User: The target is a PIN domain nuclease from a Verrucomicrobiota bacterium: MATTRARRVGMTGLLDTNVALYLLGGRLAARLPTGSYGVSVITEMELLAWPSLTTEEEKKVRQFLGQLVICELTPTIRARAVQLRREQHLKLPDAVVCATAMEFGVELWTNDTTLAKVPGLACRAVNLLA
The starting binder is a nanobody: QVQLVESGGGLVQAGGSLRLSCAASGITSPIIIMGWYRQAPGKERELVAGILARNGDTYYADSVKGRFTISRDNAKNTVYLQMNSLKPEDTAVYYCAASTLEDGNRLYWGQGTQVTVSS

A model of the two together, with the target as the first chain:
Amino acid sequence: MATTRARRVGMTGLLDTNVALYLLGGRLAARLPTGSYGVSVITEMELLAWPSLTTEEEKKVRQFLGQLVICELTPTIRARAVQLRREQHLKLPDAVVCATAMEFGVELWTNDTTLAKVPGLACRAVNLLA
Amino acid sequence: QVQLVESGGGLVQAGGSLRLSCAASGITSPIIIMGWYRQAPGKERELVAGILARNGDTYYADSVKGRFTISRDNAKNTVYLQMNSLKPEDTAVYYCAASTLEDGNRLYWGQGTQVTVSS
């Protein structure tokens, strides 16, 4: 209880994979308000599965991920993701990301308008910097 | 070092079209994002359009939505900006920019290509 609440209170929001990449993309893309951000293990896997990563590139990705809260795929998140996939017709990775944000009680930072329409999900769009 | 070379700029009448190209070379780390900026005389450089290398998701400044289309040739690390229904206020130097996986905090810039739209 306290650990879960402390993480939810301390975590500003959950990032989808594209927003995480916008942050990794530095000045070209996005800057978020100061805070503690998390990602689903799905996003962690997608970044580390980038084709043809060198050892040095993997190190950079892991350093970036180390600054984020990595949200595990729990039984309750899995169950909610299955429900979202059936009811909202989401691709499975999207369903997991949405379910994760809902279970942590935080906003999902996403520019995907399809995800922004999911009932019960609070979303925040990212303004891209110049 | 990553090098970006723009082409396709020029003079065009209002209502006309131009297509800009940006070819990236010297790539030793995957590109995360490519995009186009522009700078009109006396104004700050502004983001026009961008494309995420992961899945091709695009984003556009409100001033160009519906008129400009960014696209990418995945095989050649080349990005294009199709500019339709051009207006005099689109007159600017257009710059290609890219960020790589190795150092996302660094932008690589092209030399710029002039676009002039006459009324």
Where does it sit?

Reply: It covers a helical surface including target N18, L21, Y22, L24, G25 and E57, along with loop residues such as R27, W50 and L128. Nanobody numbering is sequential, and every swap is in the nanobody. All structures and binding effects here are computed, not measured.

User: What does A53->E do? This CDR2 alanine has no steady target contact.

Reply: It is expected to enhance affinity and becomes the running best. The glutamate makes no steady contact either, so any effect is probably indirect. Binder I33 shifts from target L28 to R27, and binder S29 loses its hydrogen bond to target E57.

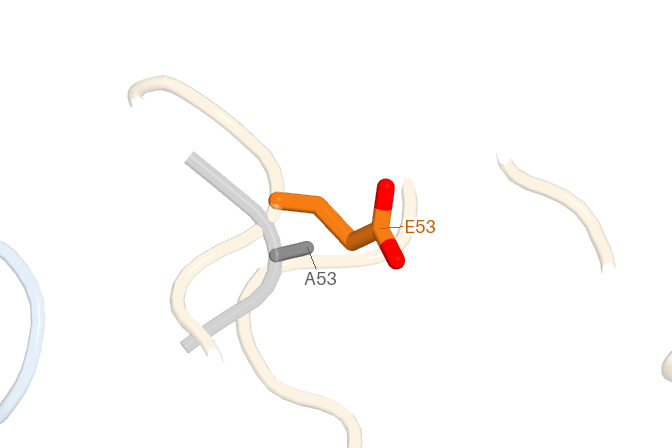
A53->E has no target residue close enough to draw; close-ups show old side chains in gray, new ones in orange and target residues in blue. In every panel, a dashed line is a polar contact in that particular model; only those that persist from model to model count as bonds in the text.

User: What about I33->N + D57->Y? I33, in CDR1, packs against target Y22 and R27; D57, in CDR2, hydrogen-bonds to target N18.

Reply: Predicted affinity is about unchanged, so the running best stays. Binder N33 keeps only the R27 contact, and Y57 rests on N18 without the hydrogen bond. The swaps could be harmless or could offset each other.

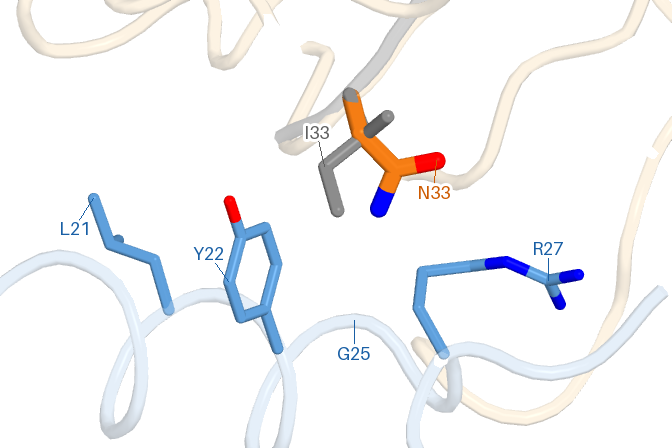
I33->N is shown with target L21, Y22, G25 and R27.

User: And I32->L + R54->L + S99->Q? I32, in CDR1, touches target L21, L24, G25 and W50. R54, in CDR2, touches target L21 and W50 and hydrogen-bonds to the backbone of E46 and A49. S99, in CDR3, bonds to target G25's backbone.

Reply: Together they are expected to enhance affinity, and all carry forward. Binder L32 keeps L21 and W50, while L54 nestles against target L21, L47 and W50, a hydrophobic patch that plausibly suits leucine better than charged arginine. Binder Q99 keeps the backbone bond and adds packing on target G25 and R27, and S29 regains its bond. No swap can be credited alone.

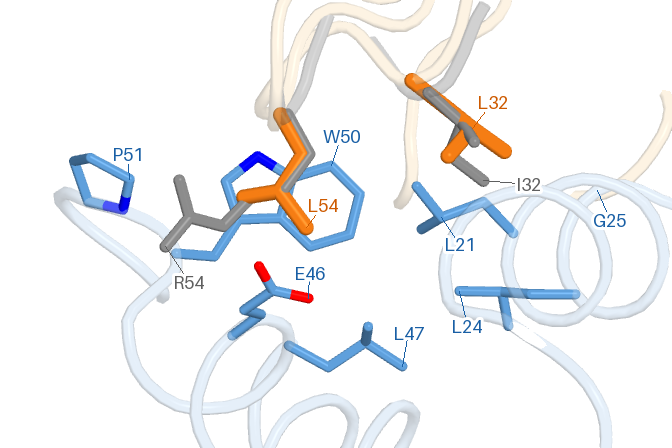
R54->L and I32->L are shown with target residues including L21, L24, L47 and W50.

User: How does L101->I fare? This CDR3 leucine touches target L24, W50, E57 and V61, and its backbone bonds to target K60.

Reply: This swap is expected to reduce affinity sharply and is dropped. Isoleucine keeps the other contacts but loses L24 and V61. Branching closer to the backbone, it may not reach those hydrophobic residues.

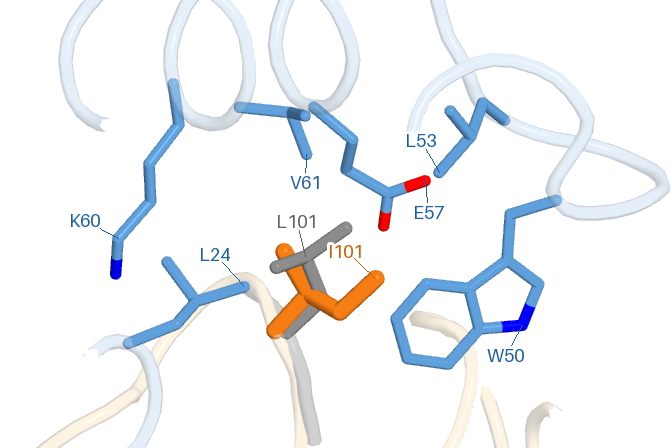
L101->I is shown with target residues including L24, W50 and V61.

User: What of I33->E + L54->I + Q99->N? I33 lies against target R27, L54 on the hydrophobic patch, and Q99 on target G25 and R27.

Reply: The combination is expected to reduce affinity, so it is set aside. Binder E33 forms a salt bridge with R27, and I54 keeps the patch. The shorter N99 retains its hydrogen bond but loses its packing, and binder L32 and L107 lose target L21 and R27 respectively. Looser packing may outweigh the salt bridge.

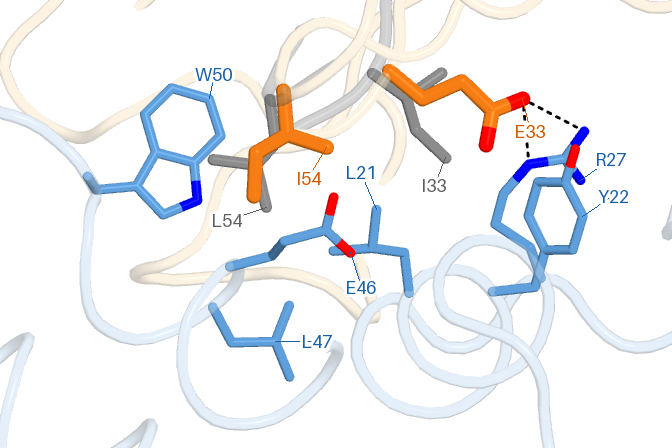
L54->I and I33->E are shown with target residues including L21, R27, L47 and W50.

User: And Y59->S, where the CDR2 tyrosine rests on target L128?

Reply: Serine is expected to reduce affinity and is not kept. It only grazes target Y22 and L128, probably being too small to replace the ring's packing.

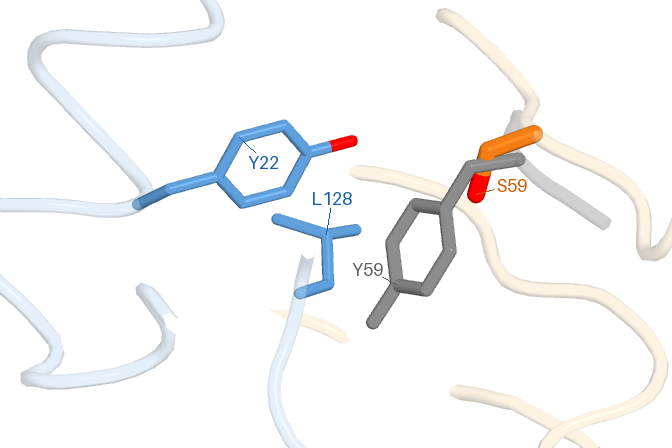
Y59->S is shown with target Y22 and L128.

User: What happens with S29->R + N105->F? S29, in CDR1, hydrogen-bonds to target E57; N105, in CDR3, skims target G25, G26 and R27.

Reply: This variant is expected to reduce affinity greatly and is discarded. Its placement on the target is unreliable, so contacts cannot explain the drop.

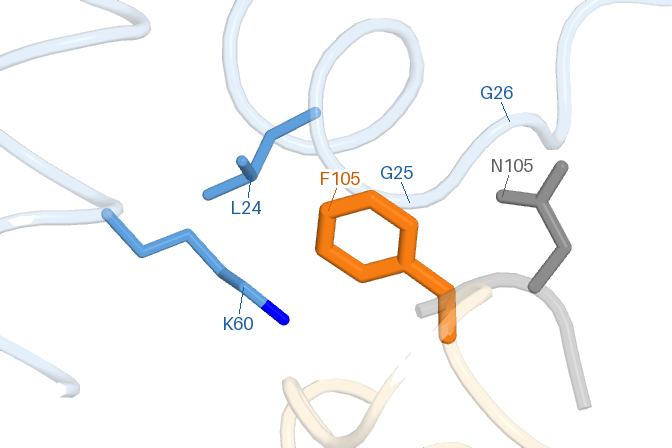
N105->F, laid onto the earlier design's pose, is shown with target L24, G25, G26 and K60.

User: How about I31->T + L54->I + L101->M? I31, in CDR1, brushes target W50, which L54 and L101 both pack against.

Reply: These are expected to reduce affinity steeply, leaving the running best in place. No dependable pose emerges. Reshaping several neighbors of W50 at once might be responsible.

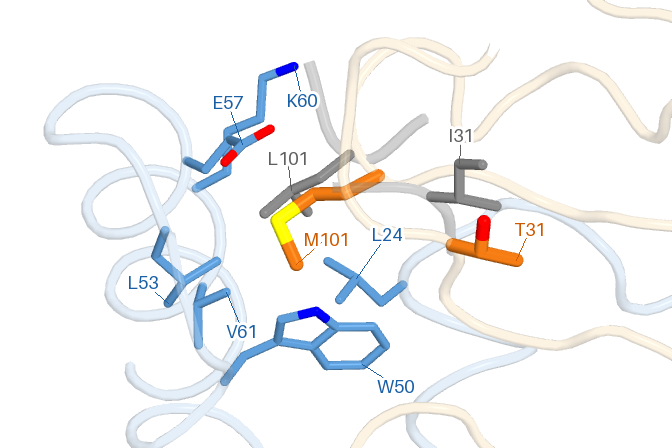
L101->M and I31->T are shown with target residues including L24, W50 and V61.

User: And S29->R + L54->P + Y59->K? The old residues meet target E57, the hydrophobic patch and target L128, respectively.

Reply: The set is expected to reduce affinity severely and is rejected. The pose is uncertain. Proline could distort CDR2, and both variants with arginine at binder position 29 fare badly, but neither swap is isolated.

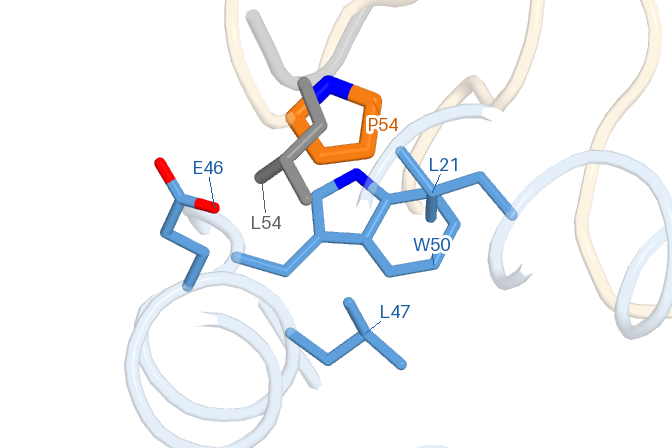
L54->P is shown with target L21, E46, L47 and W50.

User: What does I33->N do alone? The isoleucine now touches just target R27.

Reply: On its own it is expected to reduce affinity sharply, so isoleucine stays. Asparagine hardly reaches R27. Since the swap was tolerated alongside D57->Y in an earlier design, its cost seems to depend on the surrounding residues.

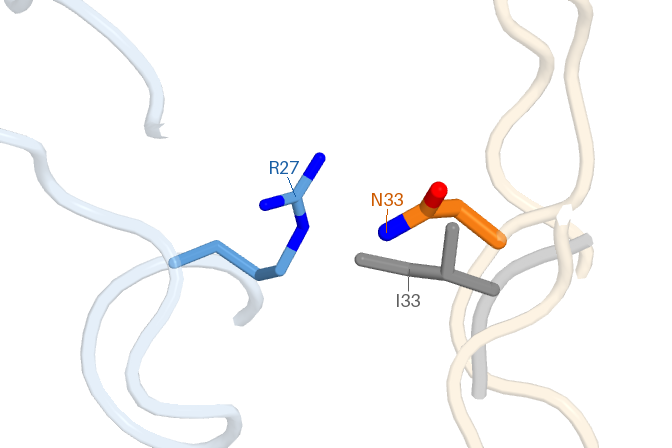
I33->N is shown with target R27.

User: What about G104->L + L107->F in CDR3? G104 skims target G25 and K60, and L107 lies against target R27.

Reply: The pair is expected to enhance affinity and joins the running best. Binder L104 reaches target L24, adding hydrophobic contact that glycine cannot offer, and F107 keeps R27, whose side chain can suit an aromatic ring. Binder E102 also no longer sits near the like-charged target E57. Either swap could drive the gain.

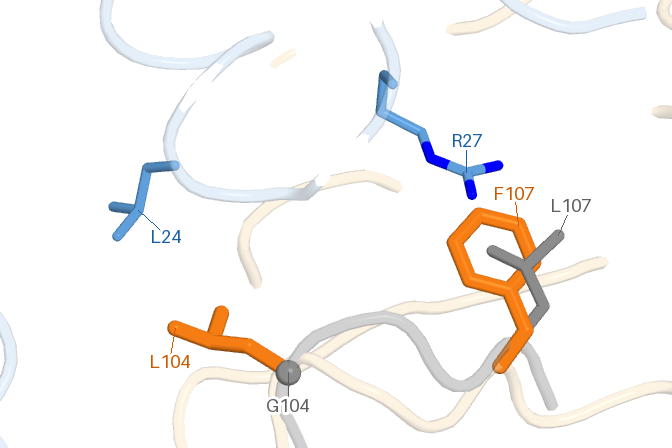
G104->L and L107->F are shown with target L24 and R27.

User: And L54->E + Q99->L? L54 occupies the hydrophobic patch, and Q99 packs on target G25 and bonds to its backbone.

Reply: They are expected to reduce affinity heavily and are left behind. With no trustworthy pose, reasons are tentative: glutamate would put charge on a hydrophobic surface near acidic target E46, and leucine's side chain cannot hydrogen-bond.

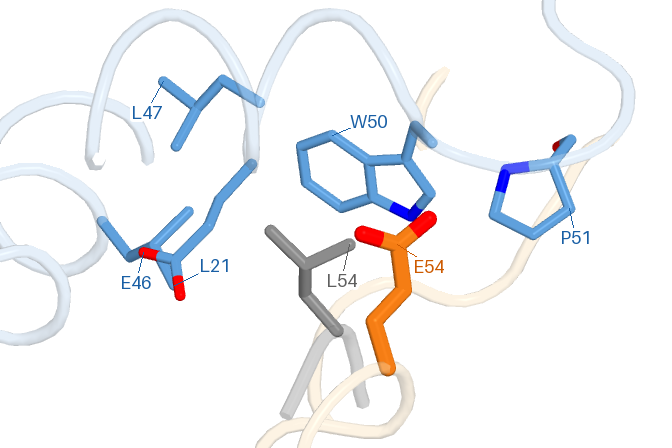
L54->E, laid onto the earlier design's pose, is shown with target residues including L21, E46, L47 and W50.

User: How does L101->F + L104->F fare? L101 now touches target W50 and E57 and keeps its backbone bond to K60; L104 touches target L24.

Reply: The rings are expected to reduce affinity greatly, so both leucines remain. Binder F101 adds target L53 and V61, and F104 adds target K60, while binder L54 slips from target L47 to E46. The added contacts do not explain the loss, though crowding might.

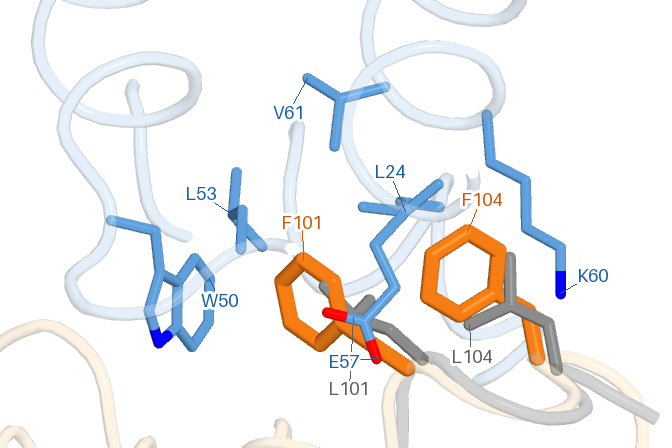
L101->F and L104->F are shown with target residues including L24, W50, L53, K60 and V61.

User: What of I31->P + L52->Y + L104->F? I31 brushes target W50, L52 in CDR2 packs against target N18, L21 and Y22, and L104 meets target L24.

Reply: This variant is expected to reduce affinity drastically and is not adopted. Its position is too uncertain to read contacts. Proline may bend CDR1, or the larger rings may not fit.

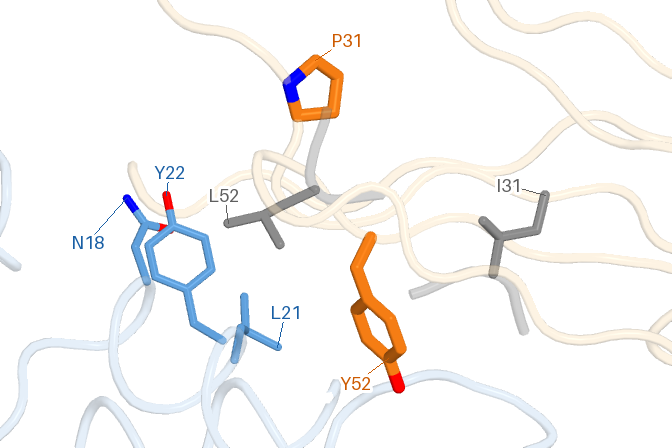
L52->Y and I31->P are shown with target N18, L21 and Y22.

User: And L101->I in this running best, where the leucine touches target W50 and E57 and bonds to K60?

Reply: Expected affinity is essentially unchanged, and leucine stays. Isoleucine makes the same contacts. The earlier penalty may vanish because binder L101 no longer has contacts with target L24 and V61 to lose, and binder L104 now covers L24.

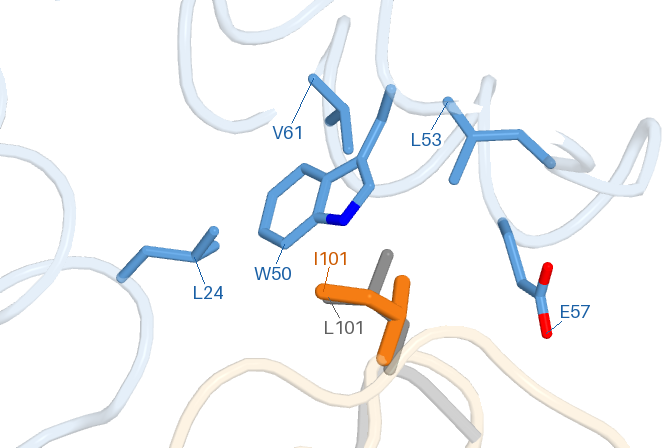
L101->I is shown with target residues including L24, W50 and E57.

User: Which design is best overall?

Reply: The one carrying I32->L + A53->E + R54->L + S99->Q + G104->L + L107->F. It is expected to enhance affinity greatly over the start, and its predicted interface is confident.
Its sequence is: QVQLVESGGGLVQAGGSLRLSCAASGITSPILIMGWYRQAPGKERELVAGILELNGDTYYADSVKGRFTISRDNAKNTVYLQMNSLKPEDTAVYYCAAQTLEDLNRFYWGQGTQVTVSS

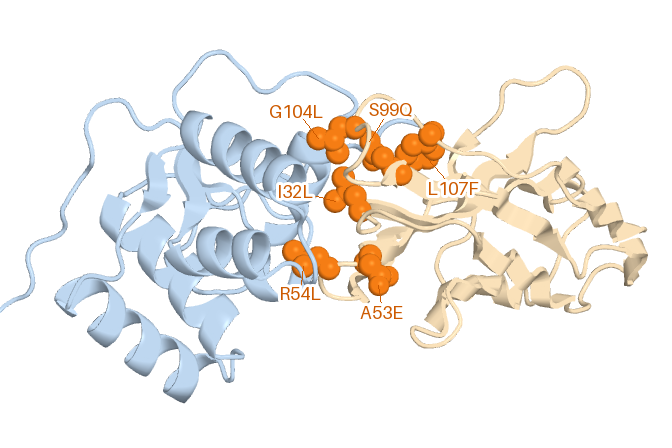
The final complex shows the target in pale blue, the binder in pale orange and side chains that differ from the start as orange spheres.

User: What does this target want from a binder?

Reply: The predictions favor medium-sized hydrophobic side chains over target L21, L24, L47 and W50, supplied by leucines at binder positions 32, 52, 54, 101 and 104. They also favor binder I33 and F107 against target R27, and the large Y59 against target Y22 and L128. Polar residues complete the interface: binder S29 bonds to target E57, N55 and D57 to target N18, and Q99 to target G25's backbone. Binder E53 is favored without steady contact.

The predictions argue against shrinking binder Y59 or making I33 polar. Variants with aromatic rings at binder positions 52, 101 or 104, proline or glutamate at 54, or arginine at 29 also fare poorly, though those swaps appear only in combinations.